# Designing a nanobody against a Microbacterium 4'-phosphopantetheinyl transferase family protein

Target sequence: MRTVVAIGRVGASRSDEAVSAAAASNAARALAVRVAGECFGIGVGKAEIVRLEGGRPVLVPACGLSVSLSHSGTMVAAAVSDGAVGVDVQRQRPVRPGLIERYFAGVWGDARGRAEADAIELWSCMESAAKLTGLGIARFLREHVLHAEGSGWRVEASPATAEGLLAFTRVLWSDDRYVLSVASGRPGAIVEVRWFDADSASSASSS

Starting nanobody, numbered sequentially along the chain: DVQLQASGGGSVQAGGSLRLSCVASQNILNMSNMGWYRQVPGSQRERVALITRDSAKVAGSVEGRFTISRDNAKNSIYLQMNNLKPEDSAVYYCRAVILQIYWGQGTQVTVSS

Folding the sequences together gives this model.
């Protein structure tokens, strides 16, 4: 099981250009296609990202790879895996003290996990896990419980709505501006992080 | 796997100074986000200082009194704590985030009035 997370900045180091959601989304898709090519051997121009109803990105034609996309501020992230994957990047922001108690009371199986990470870091992990499941965050929060496991969390369906969802999420990076998290279908999944230049998706296509 | 060892805690009177150290088991400081958190019994850990490749910041409550720094050759970060107050008493933990969260074992700081 191999997961590659590509990270890039758009417009951050060289201009004051506002980064539109569309531009950030396009950059994230381009990173995913690039990773599929460079890291998984998918031929140039043989795969593209399309969105299913509900917005879930997929590689077409089917190639045995899963993708997840995220963007926030000037950061874009794309995850590509030969297994289930979710990725989330978020700006650092205050999370109201009651938000965890109000929205996560039913999802916390072990309060210790909350004590081991900042609230925004936990929120990002929940977002990446929700992306892995294909559910929206609101439905995910109603139907899943998180348990602390190692330096991250194991995710299970709750109550007994079906056999348990086995997903694992953790923080990959957290600084004064951004949080990055990943979710995978197996504990200890090997995650490789690759950093790209601003506008790197377009700069590689000089033809 | 990354191991973090925190040290330099102890007891001081209010107004005193301490310097905390955190040594990492491998060279990760240029590529990771490191910081100091503190925890008082019954409370959640709070971030006190963060250092990255490009910036160093401290929490508003300790601004002007605490400084975070690093020594890449020694795989270490430091927290210089000046003009300590009783409310600074806590267990101080260093943390690194590189592909996952790593914590040091903590070092106790006790400030007497």
């Amino acid at each position: 099981m191999r997961t590659v997370v590509a990270i890039g900045r758009v417009g951050a180091s060289r201009s004051d250009e506002a980064v539109s959601a569309a531009a950030a989304s396009n950059a994230a898709r381009a990173l995913a296609v690039r990773v599929a090519g460079e890291c998984f051997g998918i031929g140039v121009g043989k795969a593209e990202i399309v969105r299913l109803e509900g917005g879930r990105p997929v590689l077409v034609p089917a190639c045995g790879l899963s993708v997840s996309l995220s963007h926030s501020g000037t950061m874009v992230a794309a995850a590509v895996s030969d297994g289930a994957v979710g990725v989330d990047v978020q700006r650092q922001r205050p999370v109201r003290p009651g938000l965890i108690e109000r929205y996560f009371a039913g999802v916390w199986g072990d309060a210790r996990g909350r004590a081991e990470a900042d609230a925004i870091e936990l929120w990002s992990c929940m977002e990446s896990a929700a992306k892995l499941t294909g559910l929206g965050i609101a439905r995910f929060l109603r139907e899943h419980v998180l348990h602390a496991e190692g330096s991250g969390w194991r995710v299970e369906a709750s109550p007994a709505t079906a056999e348990g969802l086995l997903a694992f999420t953790r923080v990959l990076w957290s600084d004064d501006r951004y949080v990055l998290s990943v979710a995978s279908g197996r504990p200890g999944a090997i995650v490789e992080v690759r950093w790209f230049d601003a506008d790197s998706a377009s700069s590689a296509s000089s033809s | 796997d990354v191991q973090l060892q925190a040290s330099g805690g102890g007891s001081v009177q209010a107004g005193g100074s301490l310097r905390l150290s955190c040594v990492a088991s491998q060279n990760i400081l240029n590529m990771s986000n490191m910081g100091w958190y503190r925890q008082v019994p019954g409370s959640q850990r709070e971030r006190v200082a963060l250092i990255t490749r490009d910036s160093a910041k401290v929490a508003g409550s300790v601004e002007g009194r605490f400084t975070i720094s690093r020594d890449n050759a020694k795989n270490s970060i430091y927290l210089q704590m000046n003009n300590l107050k009783p409310e600074d008493s806590a267990v101080y933990y260093c943390r690194a985030v590189i592909l996952q969260i790593y914590w040091g074992q903590g070092t106790q700081v006790t400030v007497s009035s």

All structures and binding effects here come from computer prediction, so they are informed guesses rather than measurements.

## CDR2 and CDR3

Should Ser55→Leu in the binder's CDR2 be avoided?

Result: Yes, predicted binding drops sharply. Ser55 hydrogen-bonds to the target's Asp176, and with leucine the complex cannot be placed reliably. A greasy side chain with no hydrogen-bond donor is probably a poor neighbor for that carboxylate. The starting design remains the baseline.

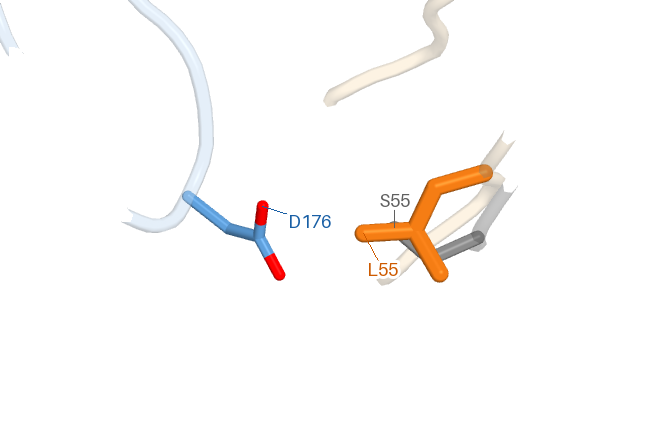
Ser55→Leu beside Asp176, with the old side chain in gray, the new one in orange and the target in blue. Here and below, any dashes link polar atoms that lie close in one sampled model; the text counts only contacts that most of the models share.

Is there any binding penalty from Leu99→Asn in CDR3?

Result: None; the prediction shows a bonus. Both residues use their backbone to hydrogen-bond with the target's Arg170 and Leu172. Asparagine gives up leucine's contact with target Val193, while the binder's Gln44 comes to rest against target Trp108. The Val193 contact seems dispensable, though the gain has no obvious local cause. This candidate becomes the baseline.

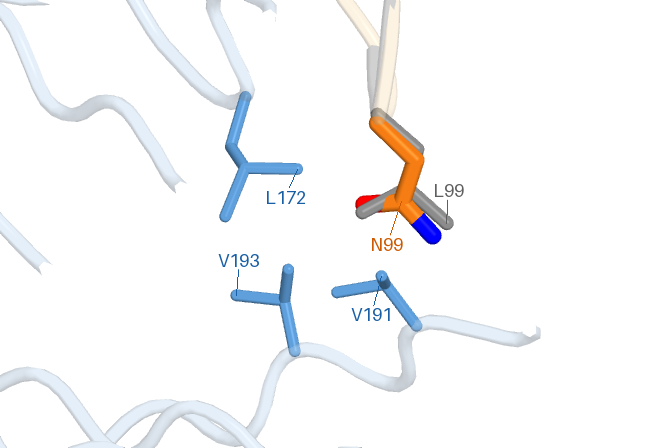
Leu99→Asn with the target's Leu172, Val191 and Val193.

Would the Leu50→Arg + Asp54→Asn variant, with both mutations in CDR2, be preferred over the baseline?

Result: Yes, it is predicted to bind better. Leu50 lies against the target's Asp175 and Asp176 with nothing to offer their charges. Arg50 forms salt bridges with target Asp118 and Glu121, and hydrogen-bonds to Ser174 and the backbones of Ser174 and Asp175. Asp54 has no consistent contact, whereas Asn54 grazes Asp176.

Elsewhere in the binder, Ser32 gains contacts with target Trp173 and Ser174, while Asn33 loses some packing and Lys57 loses a salt bridge to Asp176. Adding a positive charge and removing a negative one plausibly suits this acidic surface, but the credit cannot be divided. Both mutations join the baseline.

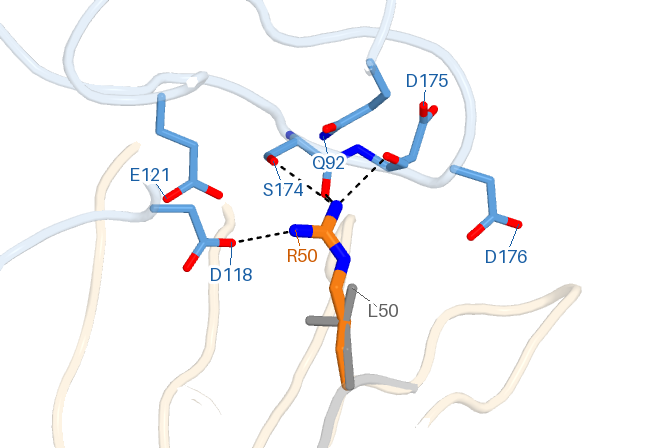
Leu50→Arg among the target's Asp118, Glu121, Ser174, Asp175 and Asp176, with the old binder laid onto the new pose.

## CDR1 and position 99 of CDR3

In which direction does Ser32→Gly in CDR1 shift affinity?

Result: Neither; predicted affinity is about the same. Ser32 sits against the target's Trp173, Ser174 and Asp175 and hydrogen-bonds to the Ser174 backbone. Glycine only brushes Trp173 and Ser174, but the binder's neighboring Asn33 gains hydrogen bonds to the backbones of Ser174 and Asp175, which may compensate. The baseline keeps serine.

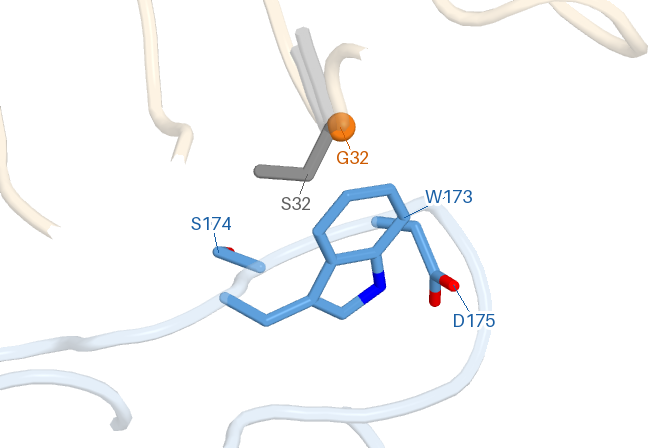
Ser32→Gly next to the target's Trp173, Ser174 and Asp175.

Should Asn30→Ser in CDR1 + Asn99→Gly in CDR3 be avoided?

Result: Yes, modelled binding falls steeply. In the baseline, Asn30 only skims the target's Trp173, while Asn99 holds the backbone hydrogen bonds to Arg170 and Leu172. The double mutant has no dependable binding arrangement. Glycine may loosen CDR3, but this candidate alone cannot separate the two mutations, and neither is kept.

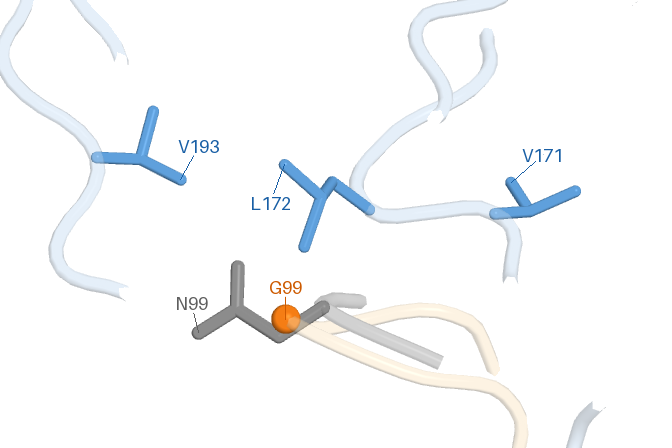
Asn99→Gly near the target's Val171, Leu172 and Val193.

Does Asn30→Trp + Asn99→Asp carry a binding penalty?

Result: Yes, a large predicted penalty. Again the complex is too uncertain for new contacts to be read. Tryptophan adds bulk near the target's Trp173, and aspartate brings a negative charge to the binder's attachment point at Arg170 and Leu172. Either could be responsible, and the baseline stands.

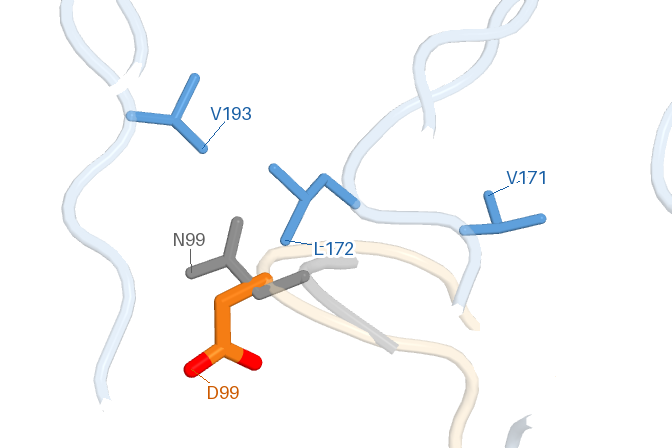
Asn99→Asp with the target's Val171, Leu172 and Val193.

Would a variant with Asn33→Tyr in CDR1 engage the target better than the baseline?

Result: No, the baseline is expected to bind far better. Asn33 hydrogen-bonds to the backbone of the target's Ser174. Tyrosine leans on Ser174 and Asp175 but loses that bond. A compact amide apparently serves this polar spot better than an aromatic ring, so asparagine stays.

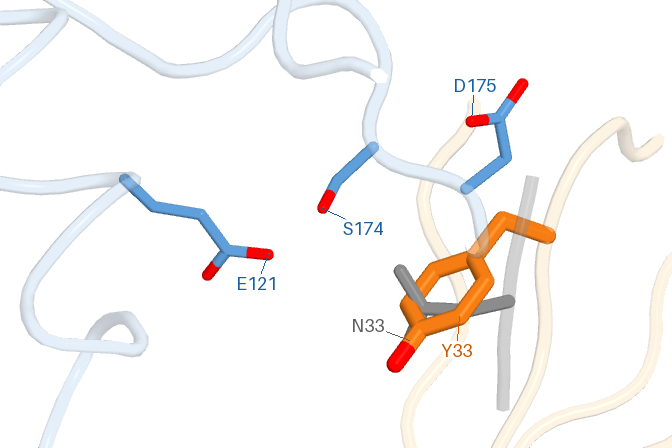
Asn33→Tyr beside the target's Glu121, Ser174 and Asp175.

## The target's Arg170–Leu172 strand and acidic patch

Which way does Asn99→Gly alone move affinity?

Result: Downward; affinity likely drops a long way. Gly99 keeps the backbone hydrogen bonds to the target's Arg170 and Leu172, so lost contacts do not explain this. A more flexible CDR3 may pay more to settle against the strand. The mutation is discarded, and it could by itself account for the earlier loss with Asn30→Ser.

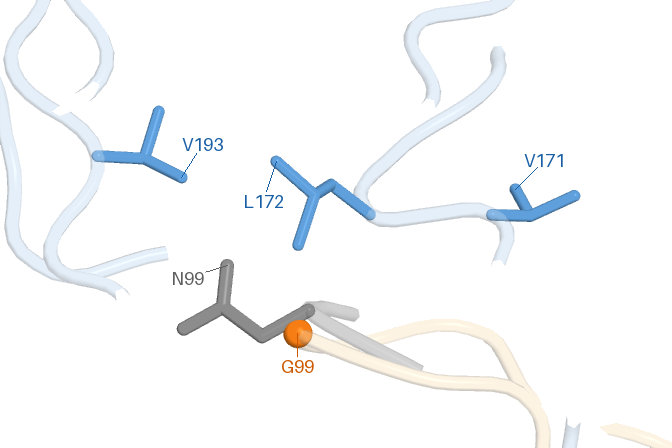
Asn99→Gly alongside the target's Val171, Leu172 and Val193.

Should Arg50→Val in CDR2 + Ile98→Pro in CDR3 be avoided?

Result: Yes, computed binding is much weaker, and no trustworthy complex emerges. Valine cannot reproduce Arg50's salt bridges to the target's Asp118 and Glu121 or its hydrogen bonds to Ser174 and Asp175. Ile98 makes only glancing contact with target Leu172, but proline could distort the backbone right beside Asn99. Both explanations are plausible, and neither mutation is carried forward.

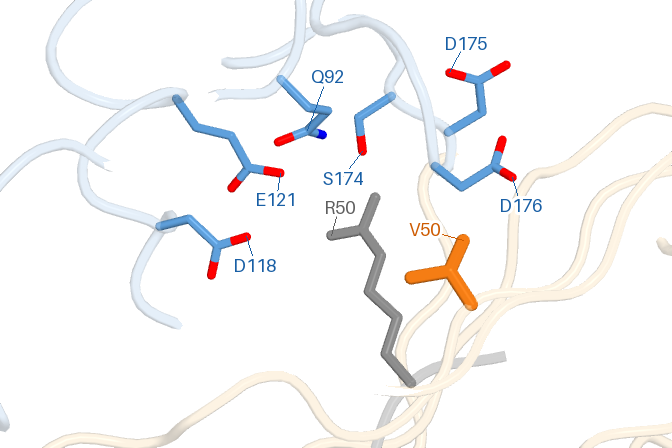
Arg50→Val facing the target's Asp118, Glu121, Ser174, Asp175 and Asp176.

Is there a binding cost to Asn54→Asp in CDR2 + Asn99→Gly in CDR3?

Result: Yes, the predicted cost is heavy. Where Asn54 lightly touches the target's Asp176, aspartate puts two negative charges close together. Gly99 again retains its backbone bonds, and the binder's Asn33 adds a contact with target Ser174. Repulsion may contribute, but Asn99→Gly is already very damaging alone, so the aspartate's share is unknown. The baseline is unchanged.

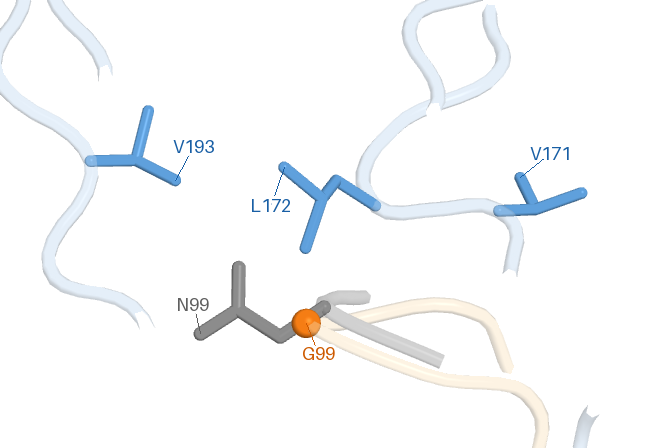
Asn99→Gly by the target's Val171, Leu172 and Val193.

## CDR1 and CDR3 around the target's Trp173

Would Met31→Phe in CDR1 be preferred over the baseline?

Result: Yes, it binds better in the prediction. Methionine and phenylalanine both make only marginal contact with the target's Trp173, so the interface offers no explanation. The stiffer aromatic side chain might help shape CDR1, but that is speculation. Phe31 enters the baseline.

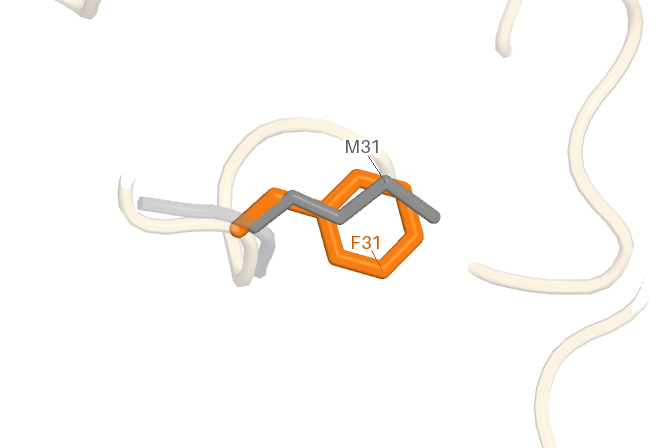
Met31→Phe, with no target residue close enough to be drawn.

In which direction does Val97→Leu in CDR3 push affinity?

Result: Downward; affinity likely drops. Val97 rests on the target's Trp173, and leucine reaches Val171 as well. However, three other contacts disappear: the binder's Arg95 salt bridge to Glu121, its Arg50 hydrogen bond to the Asp175 backbone, and its Gln100 contact with Ser151. The longer side chain seems to nudge the binder out of position, so valine is retained.

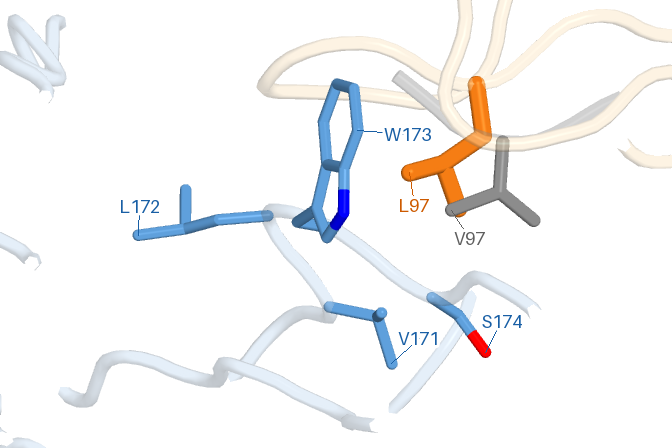
Val97→Leu against the target's Val171, Leu172, Trp173 and Ser174.

Should Asn99→Val in CDR3 be avoided?

Result: Yes, expected binding declines sharply. Valine preserves the backbone bonds to the target's Arg170 and Leu172 and restores contact with Val193, while the binder's Gln100 gains a hydrogen bond to target Ser151. These contacts do not account for the loss. Asparagine has now outperformed leucine, glycine and valine here, perhaps because it best supports the loop's shape, and it stays.

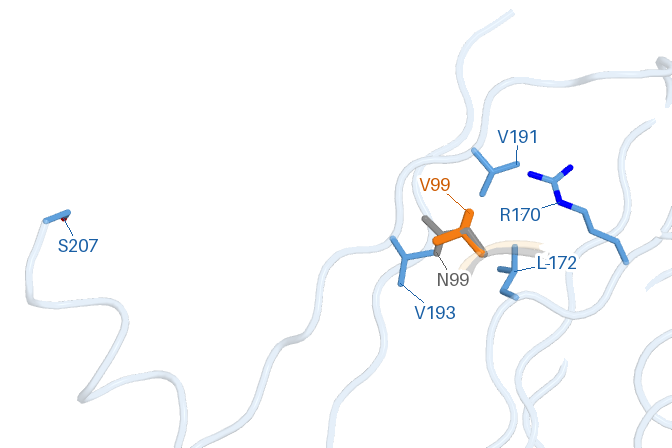
Asn99→Val with the target's Arg170, Leu172, Val191 and Val193.

Does Val97→Ala in CDR3 bring any binding penalty?

Result: Yes, a severe one is predicted. Valine covers part of the target's Trp173, whereas alanine makes no lasting contact with the target. Together with the leucine candidate, this suggests a hydrophobic site with a narrow size preference. Val97 remains in the baseline.

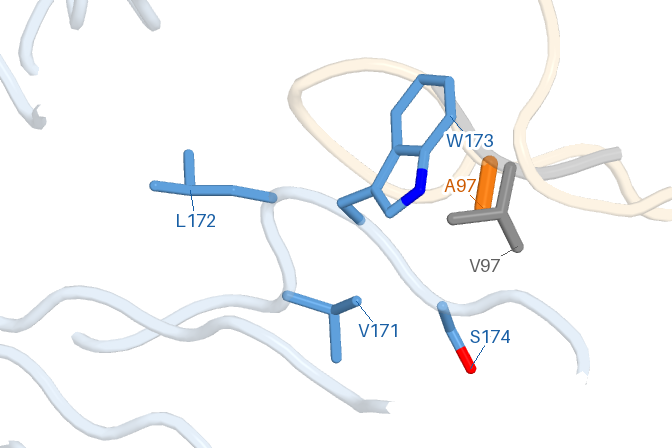
Val97→Ala near the target's Val171, Leu172, Trp173 and Ser174.

Would the CDR1 variant Ser32→Ala be favored over the baseline?

Result: No, the baseline is predicted to bind much better. Alanine removes the hydroxyl that can bond to the target's Ser174 backbone, and the variant finds no convincing placement. Glycine was tolerated on an earlier baseline, so the missing hydroxyl is unlikely to be the whole story. Perhaps glycine lets the binder's Asn33 compensate and alanine does not. Serine is kept.

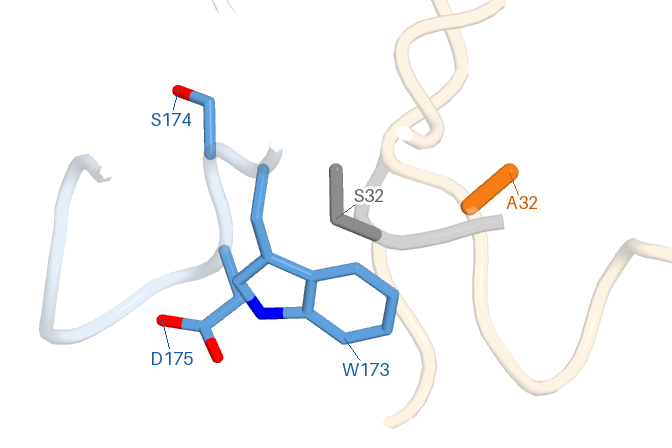
Ser32→Ala by the target's Trp173, Ser174 and Asp175, with the variant laid onto the earlier design's pose.

## The complete interface

The best design carries Met31→Phe + Leu50→Arg + Asp54→Asn + Leu99→Asn. It is predicted to bind far better than the starting nanobody, and its interface is modelled with confidence.

Final sequence: DVQLQASGGGSVQAGGSLRLSCVASQNILNFSNMGWYRQVPGSQRERVARITRNSAKVAGSVEGRFTISRDNAKNSIYLQMNNLKPEDSAVYYCRAVINQIYWGQGTQVTVSS

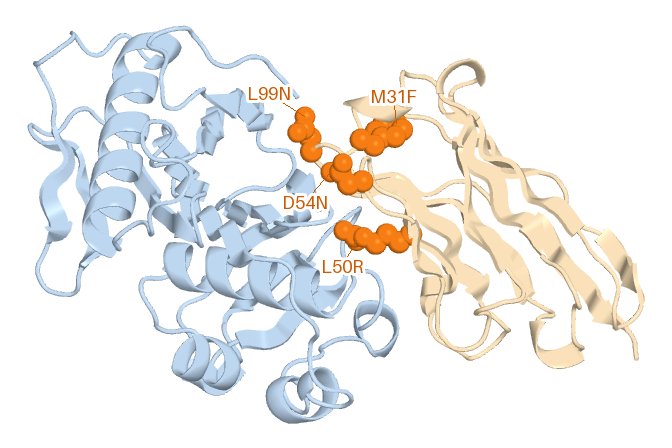
The final complex, with the target in pale blue, the binder in pale orange and side chains that differ from the start as orange spheres.

## What this target wants from a binder

The predictions favor positive charge opposite the target's acidic residues. The binder's Arg50 pairs with Asp118 and Glu121, Arg95 with Glu121, and framework Arg45 and Arg47 with Glu116 and Asp118 respectively. Tyr37 adds a hydrogen bond to Asp118. Of these positions, only 50 was varied, and never alone.

Along the target's Ser174–Asp176 stretch, the predictions favor small, neutral hydrogen-bonding side chains: Ser32, Asn33, Asn54 and Ser55 in the binder. Glycine is tolerated at 32, but alanine there, tyrosine at 33 and leucine at 55 are best avoided. Aspartate at 54 is suspect, although its effect was never isolated.

In CDR3, the predictions favor valine at 97 against the target's Trp173, over both smaller alanine and larger leucine. Position 99 bonds to the target's strand through its backbone and does best with asparagine, while glycine and valine are strongly disfavored. The binder's Gln100 and Ile101 rest on target Ser151 and Val171, and phenylalanine is preferred at CDR1 position 31 despite having little direct contact. Extra hydrophobic contact is an unreliable guide here, since the candidates that add it at 97 or 99 are predicted to bind worse.